# Substitutions in a minibinder against an archaeal Mut7-C RNase domain protein

The binder covered a surface of helices and loops on an archaeal Mut7-C RNase domain-containing protein, where aromatic and aliphatic side chains lay among positively charged ones. All structures and changes in binding described here came from computation, not measurement.

Target sequence: MRFLVDGMLGGLARWLRILGQDVRYDASTKDNELLRIAHEENMVLLTRDDELYRRAIARKIPTALVLGETEEERVAQIASTFGVDLDVNMAETRCPECGSGLKETPKSDVADAVPQASLRLYDRFWKCTKQNCGKVYWVGSHWNRIRQTLEEAKKLAS

Starting binder, 64 residues: MKERFRKAYKELKKGYKELGLSEKKLFEDFMDFVNPDPDDPFWEPSKERIKIMDEIIEEDEKAQ

In silico complex, binder last:
């Protein structure tokens, strides 16, 4: 599933990328351009703007009006509507910053990009495959908030 | 920035040593303290913050 996300929904874009979805997001993209891109590239347009939503419907562009006030509510709606799995699989996860794929990478190749304590305390690291991004991730306790949010989203989607 | 982080690390380490808690837990709580936006689940430290954290931990180890 390919999503195009309007500028008000950057948090949702990052969540969908963590869940393995191909998500295009650029906060500066104007409404007419969003409609053109969604139509030409066969993307599902996600927005909180009623006017943009109605314009997309009129043009028969697949779209959803995102309703929730919290990230777990928004993620739950999209997962329910489009069949997105609410479990994180690191083999499928995309970079929350840029949307490119991640590749599991040896410690020796990322040693200059993480705290030294992380190299001692964790075994597995993932690096973004986009050359001018290159961000590095590991699953520490800071991922507990990700897991908690997704558990709340599962409750809401059920 | 560095002096604030050093003070926090020393306080955390003192408490963790007294309670017998792990180096992993100490580091994870230090990471949480360094995080400028606790509501951002995707936060990672900048190179600047990594350097400062590494310096503080190394300096503390040398003082042992």
């Amino acid at each position: 599933m390919r999503f195009l996300v309007d500028g008000m929904l950057g948090g949702l874009a990052r969540w969908l990328r963590i869940l393995g979805q191909d998500v295009r997001y650029d906060a500066s993209t104007k409404d007419n351009e969003l409609l053109r891109i969604a139509h030409e590239e066969n993307m599902v347009l996600l927005t909180r703007d009623d006017e943009l939503y109605r314009r997309a419907i009129a043009r028969k562009i697949p779209t959803a009006l995102v309703l929730g006030e919290t990230e777990e509510e928004r993620v739950a709606q999209i997962a329910s509507t489009f069949g997105v799995d609410l479990d994180v699989n690191m083999a499928e996860t995309r970079c929350p910053e840029c949307g490119s794929g991640l590749k599991e990478t040896p410690k020796s190749d990322v040693a200059d990009a993480v705290p030294q304590a992380s190299l001692r305390l964790y075994d597995r690291f993932w690096k973004c495959t986009k050359q001018n991004c290159g961000k590095v991730y590991w699953v520490g306790s800071h991922w507990n908030r990700i897991r908690q949010t997704l558990e709340e989203a599962k409750k809401l989607a059920s | 920035m560095k002096e604030r982080f050093r003070k926090a690390y020393k306080e955390l380490k003192k408490g963790y040593k007294e309670l017998g808690l792990s180096e992993k837990k100490l580091f994870e709580d230090f990471m949480d303290f360094v995080n400028p936006d606790p509501d951002d689940p995707f936060w990672e430290p900048s190179k600047e913050r990594i350097k400062i954290m590494d310096e503080i931990i190394e300096e503390d180890e040398k003082a042992q």

Each design was made from, and compared with, the parent sequence, meaning the best binder up to that point.

1. Changing F to V at position 42 gave a design predicted to bind far worse. In the binder's loop, F42 had rested against target R14, W15, I18, P96 and I146; with valine, no reliable complex emerged. The small, branched side chain probably could not span this largely hydrophobic patch.

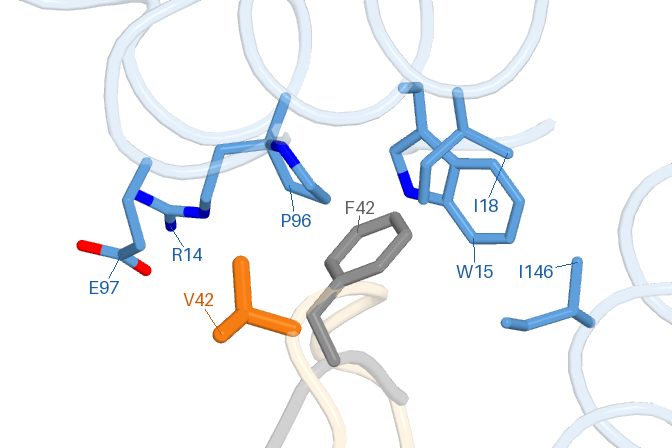
F to V at position 42, with the old side chain gray, the new one orange and target residues, including W15, I18 and I146, blue. In every panel, a dashed line is a polar contact in that particular model; the text counts only contacts that most of the models share.

2. With E to R at position 28 and P to H at position 41, the binder was predicted to bind far worse. E28, in its second helix, had hydrogen-bonded to target Y122 and touched S141, while its loop residue P41 had lain against target W15 and I146. The design could not be placed with confidence, and either the charge reversal or the loss of the rigid proline might have been responsible.

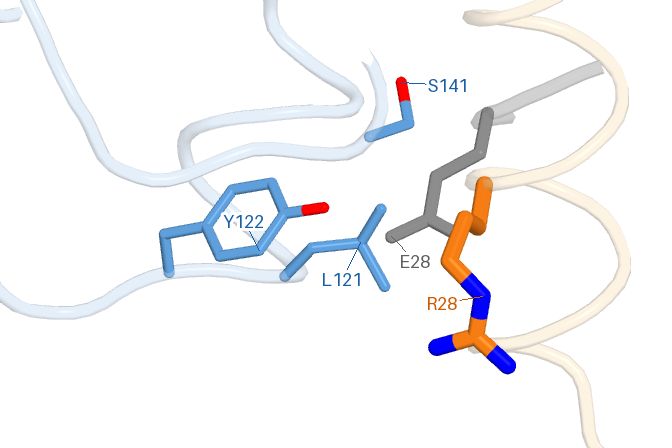
E to R at position 28, beside target L121, Y122 and S141.

3. Substituting E to I at position 23 and D to N at position 54 made predicted binding much worse. Binder E23 had formed a salt bridge with target R120, and D54, in the binder's third helix, had hydrogen-bonded to the backbone of target Q116. Both carboxylates were removed, but the modelled complex was too uncertain to show which mattered.

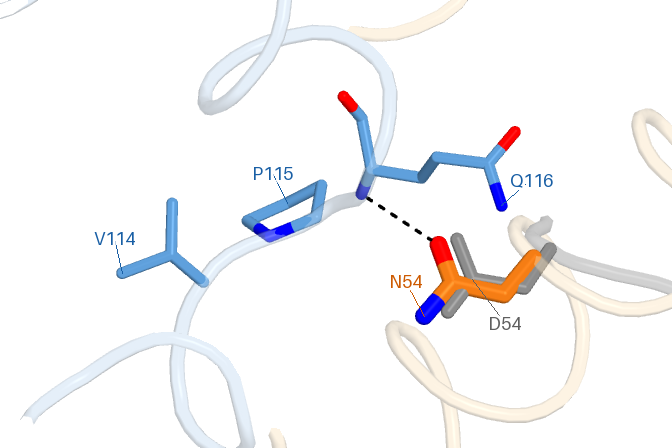
D to N at position 54, near target V114, P115 and Q116.

4. A design carrying F to L at position 27 and D to E at position 39 was predicted to bind worse. From the second helix, binder F27 had covered target P115, A117, S118 and L121, whereas leucine kept only A117. Neighboring contacts shifted, and binder M31 lost target W138. Loop position 39 made no lasting contact in either form, so the missing ring was the likelier cause.

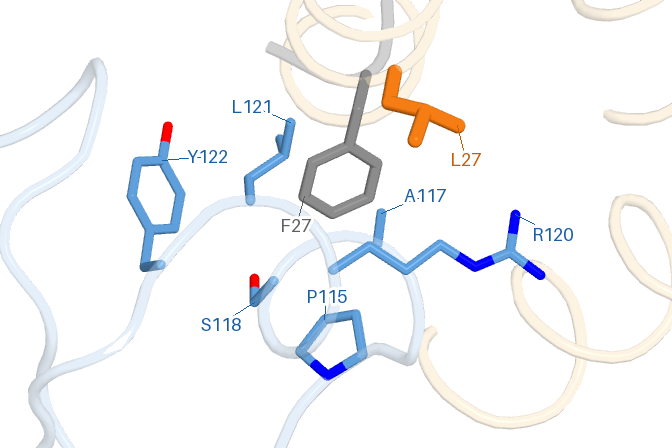
F to L at position 27, with target P115, A117, S118 and L121.

5. The substitutions P to L at position 45 and I to V at position 50 left a binder predicted to bind far worse. Its P45 had only grazed target P115 and W138, while its I50 had sat against target V114 and P115. No dependable arrangement was found. Replacing proline may have loosened the loop, and valine offered the third helix less reach.

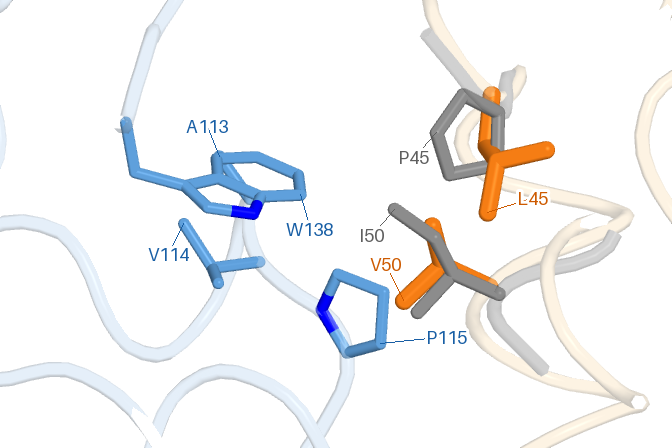
P to L at position 45 and I to V at position 50, near target V114, P115 and W138.

6. Predicted binding was far worse after K to R at position 24 and D to M at position 40. Binder K24 had leaned on target Y122, and binder D40 had paired with target R14. Arginine kept the charge in a bulkier form, while methionine could form no salt bridge, but without a trustworthy complex their effects remained unresolved.

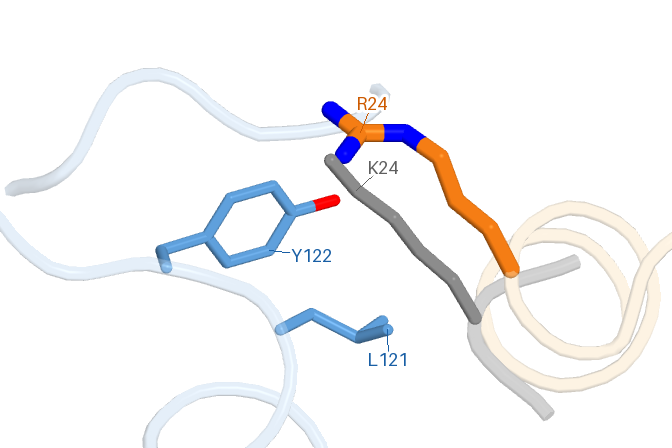
K to R at position 24, beside target L121 and Y122.

7. Combining E to L at position 23 with F to L at position 27 produced a design predicted to bind far worse. Binder L23 merely brushed target R120, the former salt-bridge partner, and binder L27 held target A117 and L121 but not P115 or S118. Contacts with target Y122, W138 and R14 were lost too, suggesting a disturbance well beyond the substituted sites.

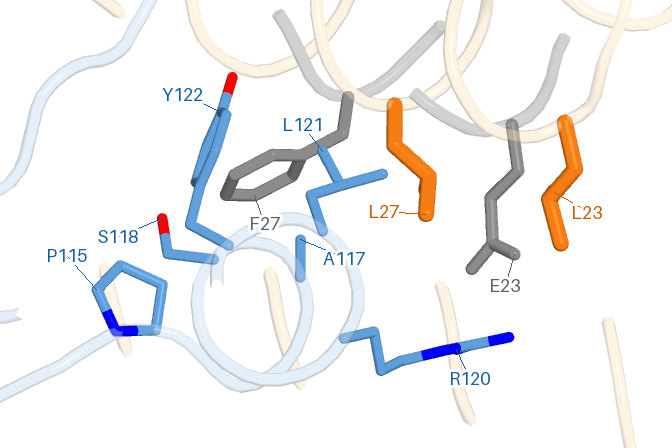
E to L at position 23 and F to L at position 27, facing target P115, A117, R120 and L121.

8. With E to D at position 44 and I to V at position 50, the design was expected to bind worse. Binder D44 retained the salt bridge to target K135 but lay near the like charge of target E97. Binder V50 kept target P115 and lost V114. Repulsion and reduced packing may both have contributed, despite new contacts from binder W43 to target P115 and W138.

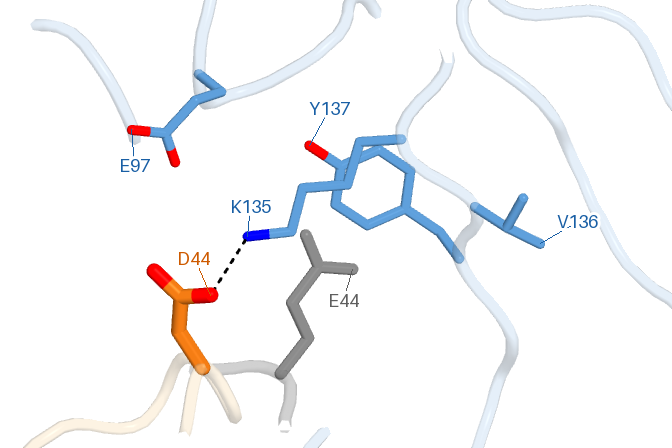
E to D at position 44, with target E97, K135 and Y137.

9. Changing K to L at position 24 and D to E at position 54 worsened predicted binding greatly. The original residues had engaged target Y122 and Q116, respectively, and their replacements could not be located reliably. Glutamate's extra methylene might have spoiled the hydrogen bond to the Q116 backbone, although the leucine could equally have been responsible.

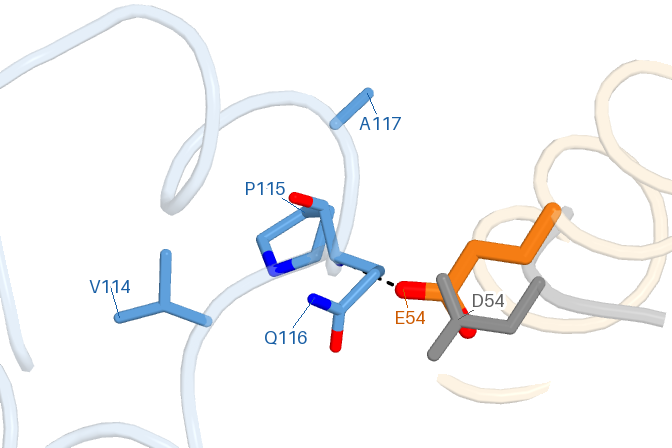
D to E at position 54, near target P115, Q116 and A117.

10. The single substitution E to Y at position 61 gave a binder predicted to bind worse. E61, late in its third helix, had made only glancing contact with target R120, and tyrosine found no consistent partner. Such sparse contacts explained little, though a longer-range attraction to the arginine may have been lost.

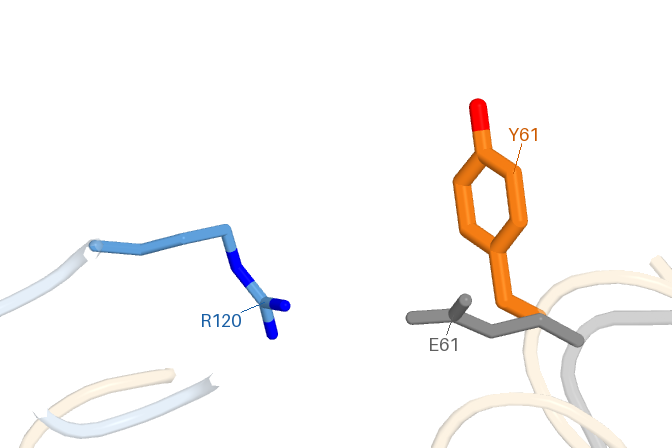
E to Y at position 61, with target R120.

11. The design with F to A at position 27 and F to Y at position 42 was predicted to bind far worse. Alanine removed the ring that had covered target P115 and L121, while tyrosine added a hydroxyl to the ring that had faced target W15 and I18. No convincing complex formed, and the cost of the hydroxyl alone remained unknown.

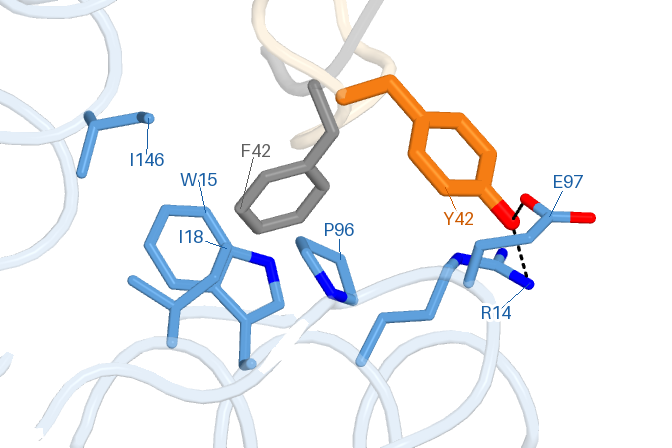
F to Y at position 42, among target R14, W15, I18 and P96.

12. After F to V at position 27 and P to G at position 41, predicted binding was far worse. Binder F27 had packed around target A117, and binder P41 against target W15 and I146. Both replacements offered less nonpolar surface, and glycine probably made the loop more flexible, which could explain why the binder had no well-defined placement.

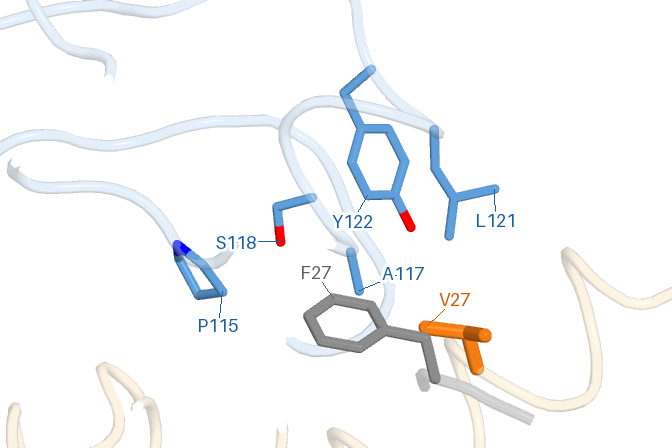
F to V at position 27, facing target P115, A117, S118 and L121.

13. A design with E to F at position 23 and D to N at position 40 was predicted to bind better. Binder F23 gave up the salt bridge to target R120 but packed against A117, R120 and L121. Binder N40 only skimmed target R14, losing that salt bridge as well. Elsewhere, binder K24 gained target L121 and binder E44 gained target W138. The broad ring plausibly outweighed the lost charge pairs, although neither substitution was tested alone. This design became the parent sequence.

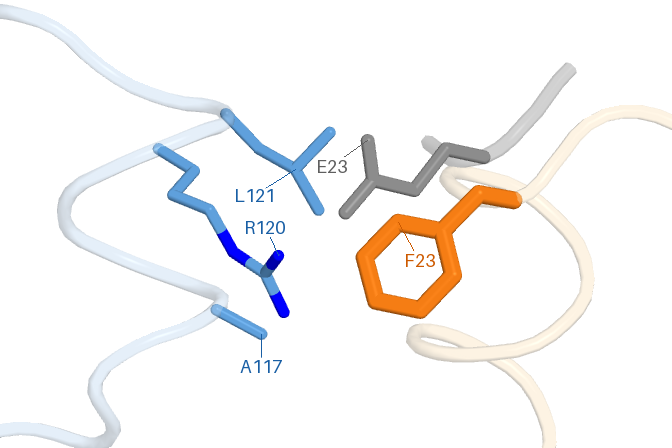
E to F at position 23, with target A117, R120 and L121.

14. Substituting F to L at position 27 and F to P at position 42 yielded a binder predicted to bind far worse. The rings that had met the target patches around A117 and W15 were both gone, and no credible complex remained. Proline may also have distorted the loop backbone.

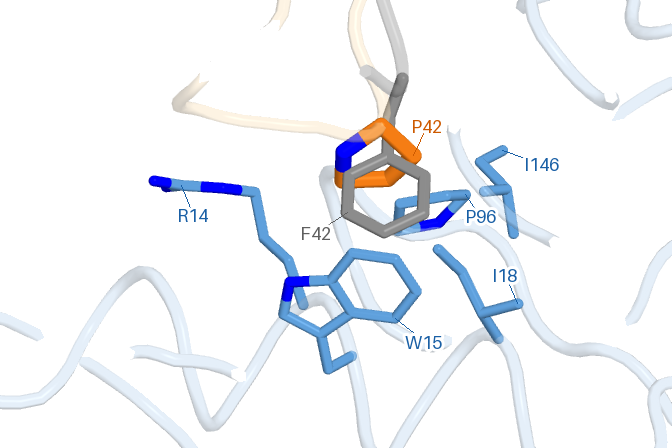
F to P at position 42, among target W15, I18, P96 and I146.

15. With F to Q at position 27 and F to M at position 42, the design was expected to bind much worse. The same target patches lost their aromatic partners, and the binder's placement was uncertain. Polar glutamine and flexible methionine together were apparently poor replacements for flat, rigid rings.

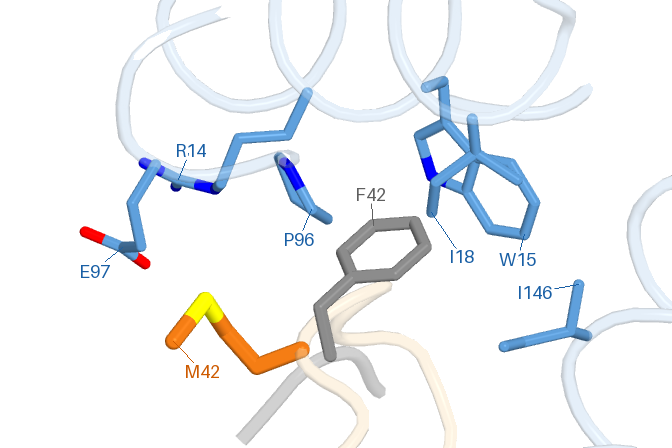
F to M at position 42, near target R14, W15, I18 and I146.

16. Changing E to L at position 44 gave a design predicted to bind better. In the parent sequence, this loop glutamate had contacted target Y137 and W138 and hydrogen-bonded to H142. Leucine lost that bond, kept both aromatic contacts and added packing against target K135, while binder P45 slipped from target P115. A nonpolar side chain probably suited the rings and the lysine's hydrocarbon stem. L44 was carried forward.

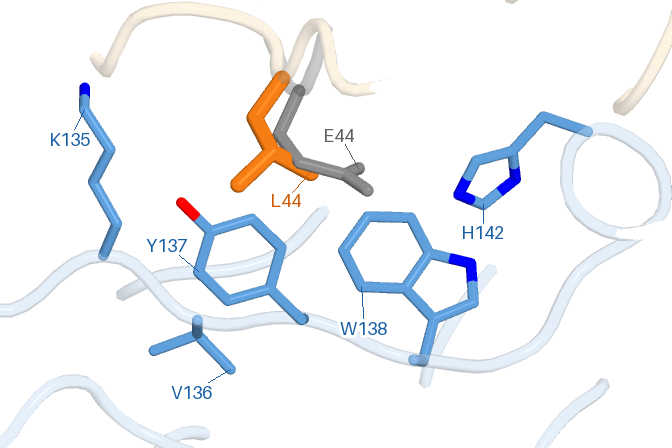
E to L at position 44, with target K135, Y137, W138 and H142.

17. Predicted binding was essentially unchanged by D to A at position 32 and N to D at position 40. The binder lost a salt bridge from its second helix to target R145 and regained one from its loop to target R14. These effects may have cancelled, or both may have been small. The parent sequence was retained.

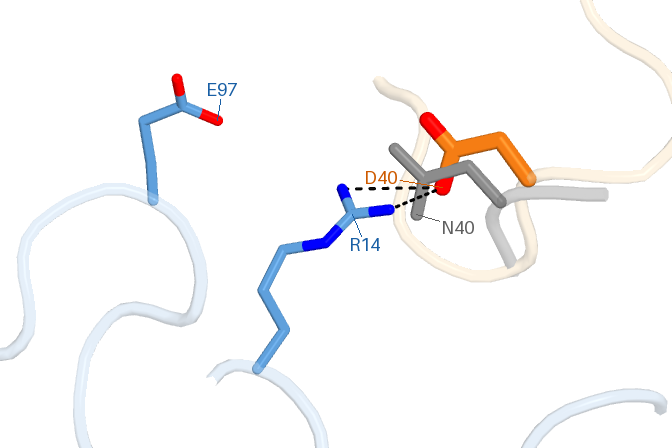
N to D at position 40, beside target R14 and E97.

18. The binder with P to K at position 38 and L to V at position 44 was predicted to bind better. Loop position 38 had no persistent target contact before or after. Binder V44 kept target K135 and Y137 but released W138, and binder P45 regained target P115. The loop may have settled more favorably, though the contacts did not clearly explain the gain or assign it to either substitution. Both were kept.

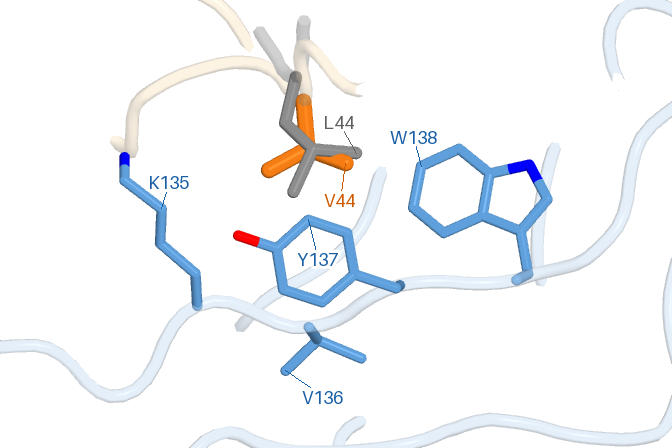
L to V at position 44, facing target K135, Y137 and W138.

Design 18 was the best overall and was predicted to bind far better than the starting binder, with a confidently modelled interface. It carried E to F at position 23, P to K at position 38, D to N at position 40 and E to V at position 44.

Final sequence: MKERFRKAYKELKKGYKELGLSFKKLFEDFMDFVNPDKDNPFWVPSKERIKIMDEIIEEDEKAQ

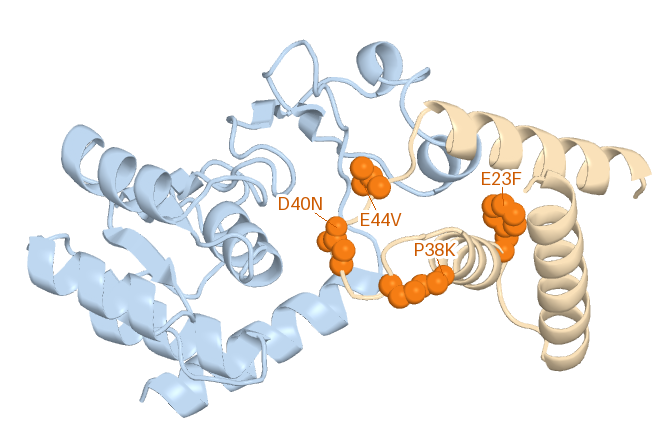
The final complex, with the target pale blue, the binder pale orange and side chains differing from the start as orange spheres.

The predictions favored a binder that laid aromatic rings on two target patches: F23 and F27 around target A117 and L121, and F42, beside P41, around target W15, I18 and I146. Every design that replaced F27 or F42 fared worse, although only F42 was changed alone. At binder position 44, facing target K135 and Y137, leucine or valine was preferred to an acid. Salt bridges from binder positions 23 and 40 appeared dispensable when F23 was present.

In the final model, binder K24 and M31 packed against target Y122 and W138, respectively, and binder P45 and I50 against target P115. The binder's acids supplied the polar contacts: E28 to target Y122 and S141, D54 to the backbone of target Q116, and E61 to target R120. M31 was never varied, and most of the others were changed only in pairs, so their individual requirements were less certain. On that evidence, the predictions favored keeping these supporting residues, and disfavored shrinking the rings, shortening I50 or replacing the loop prolines at positions 41 and 45.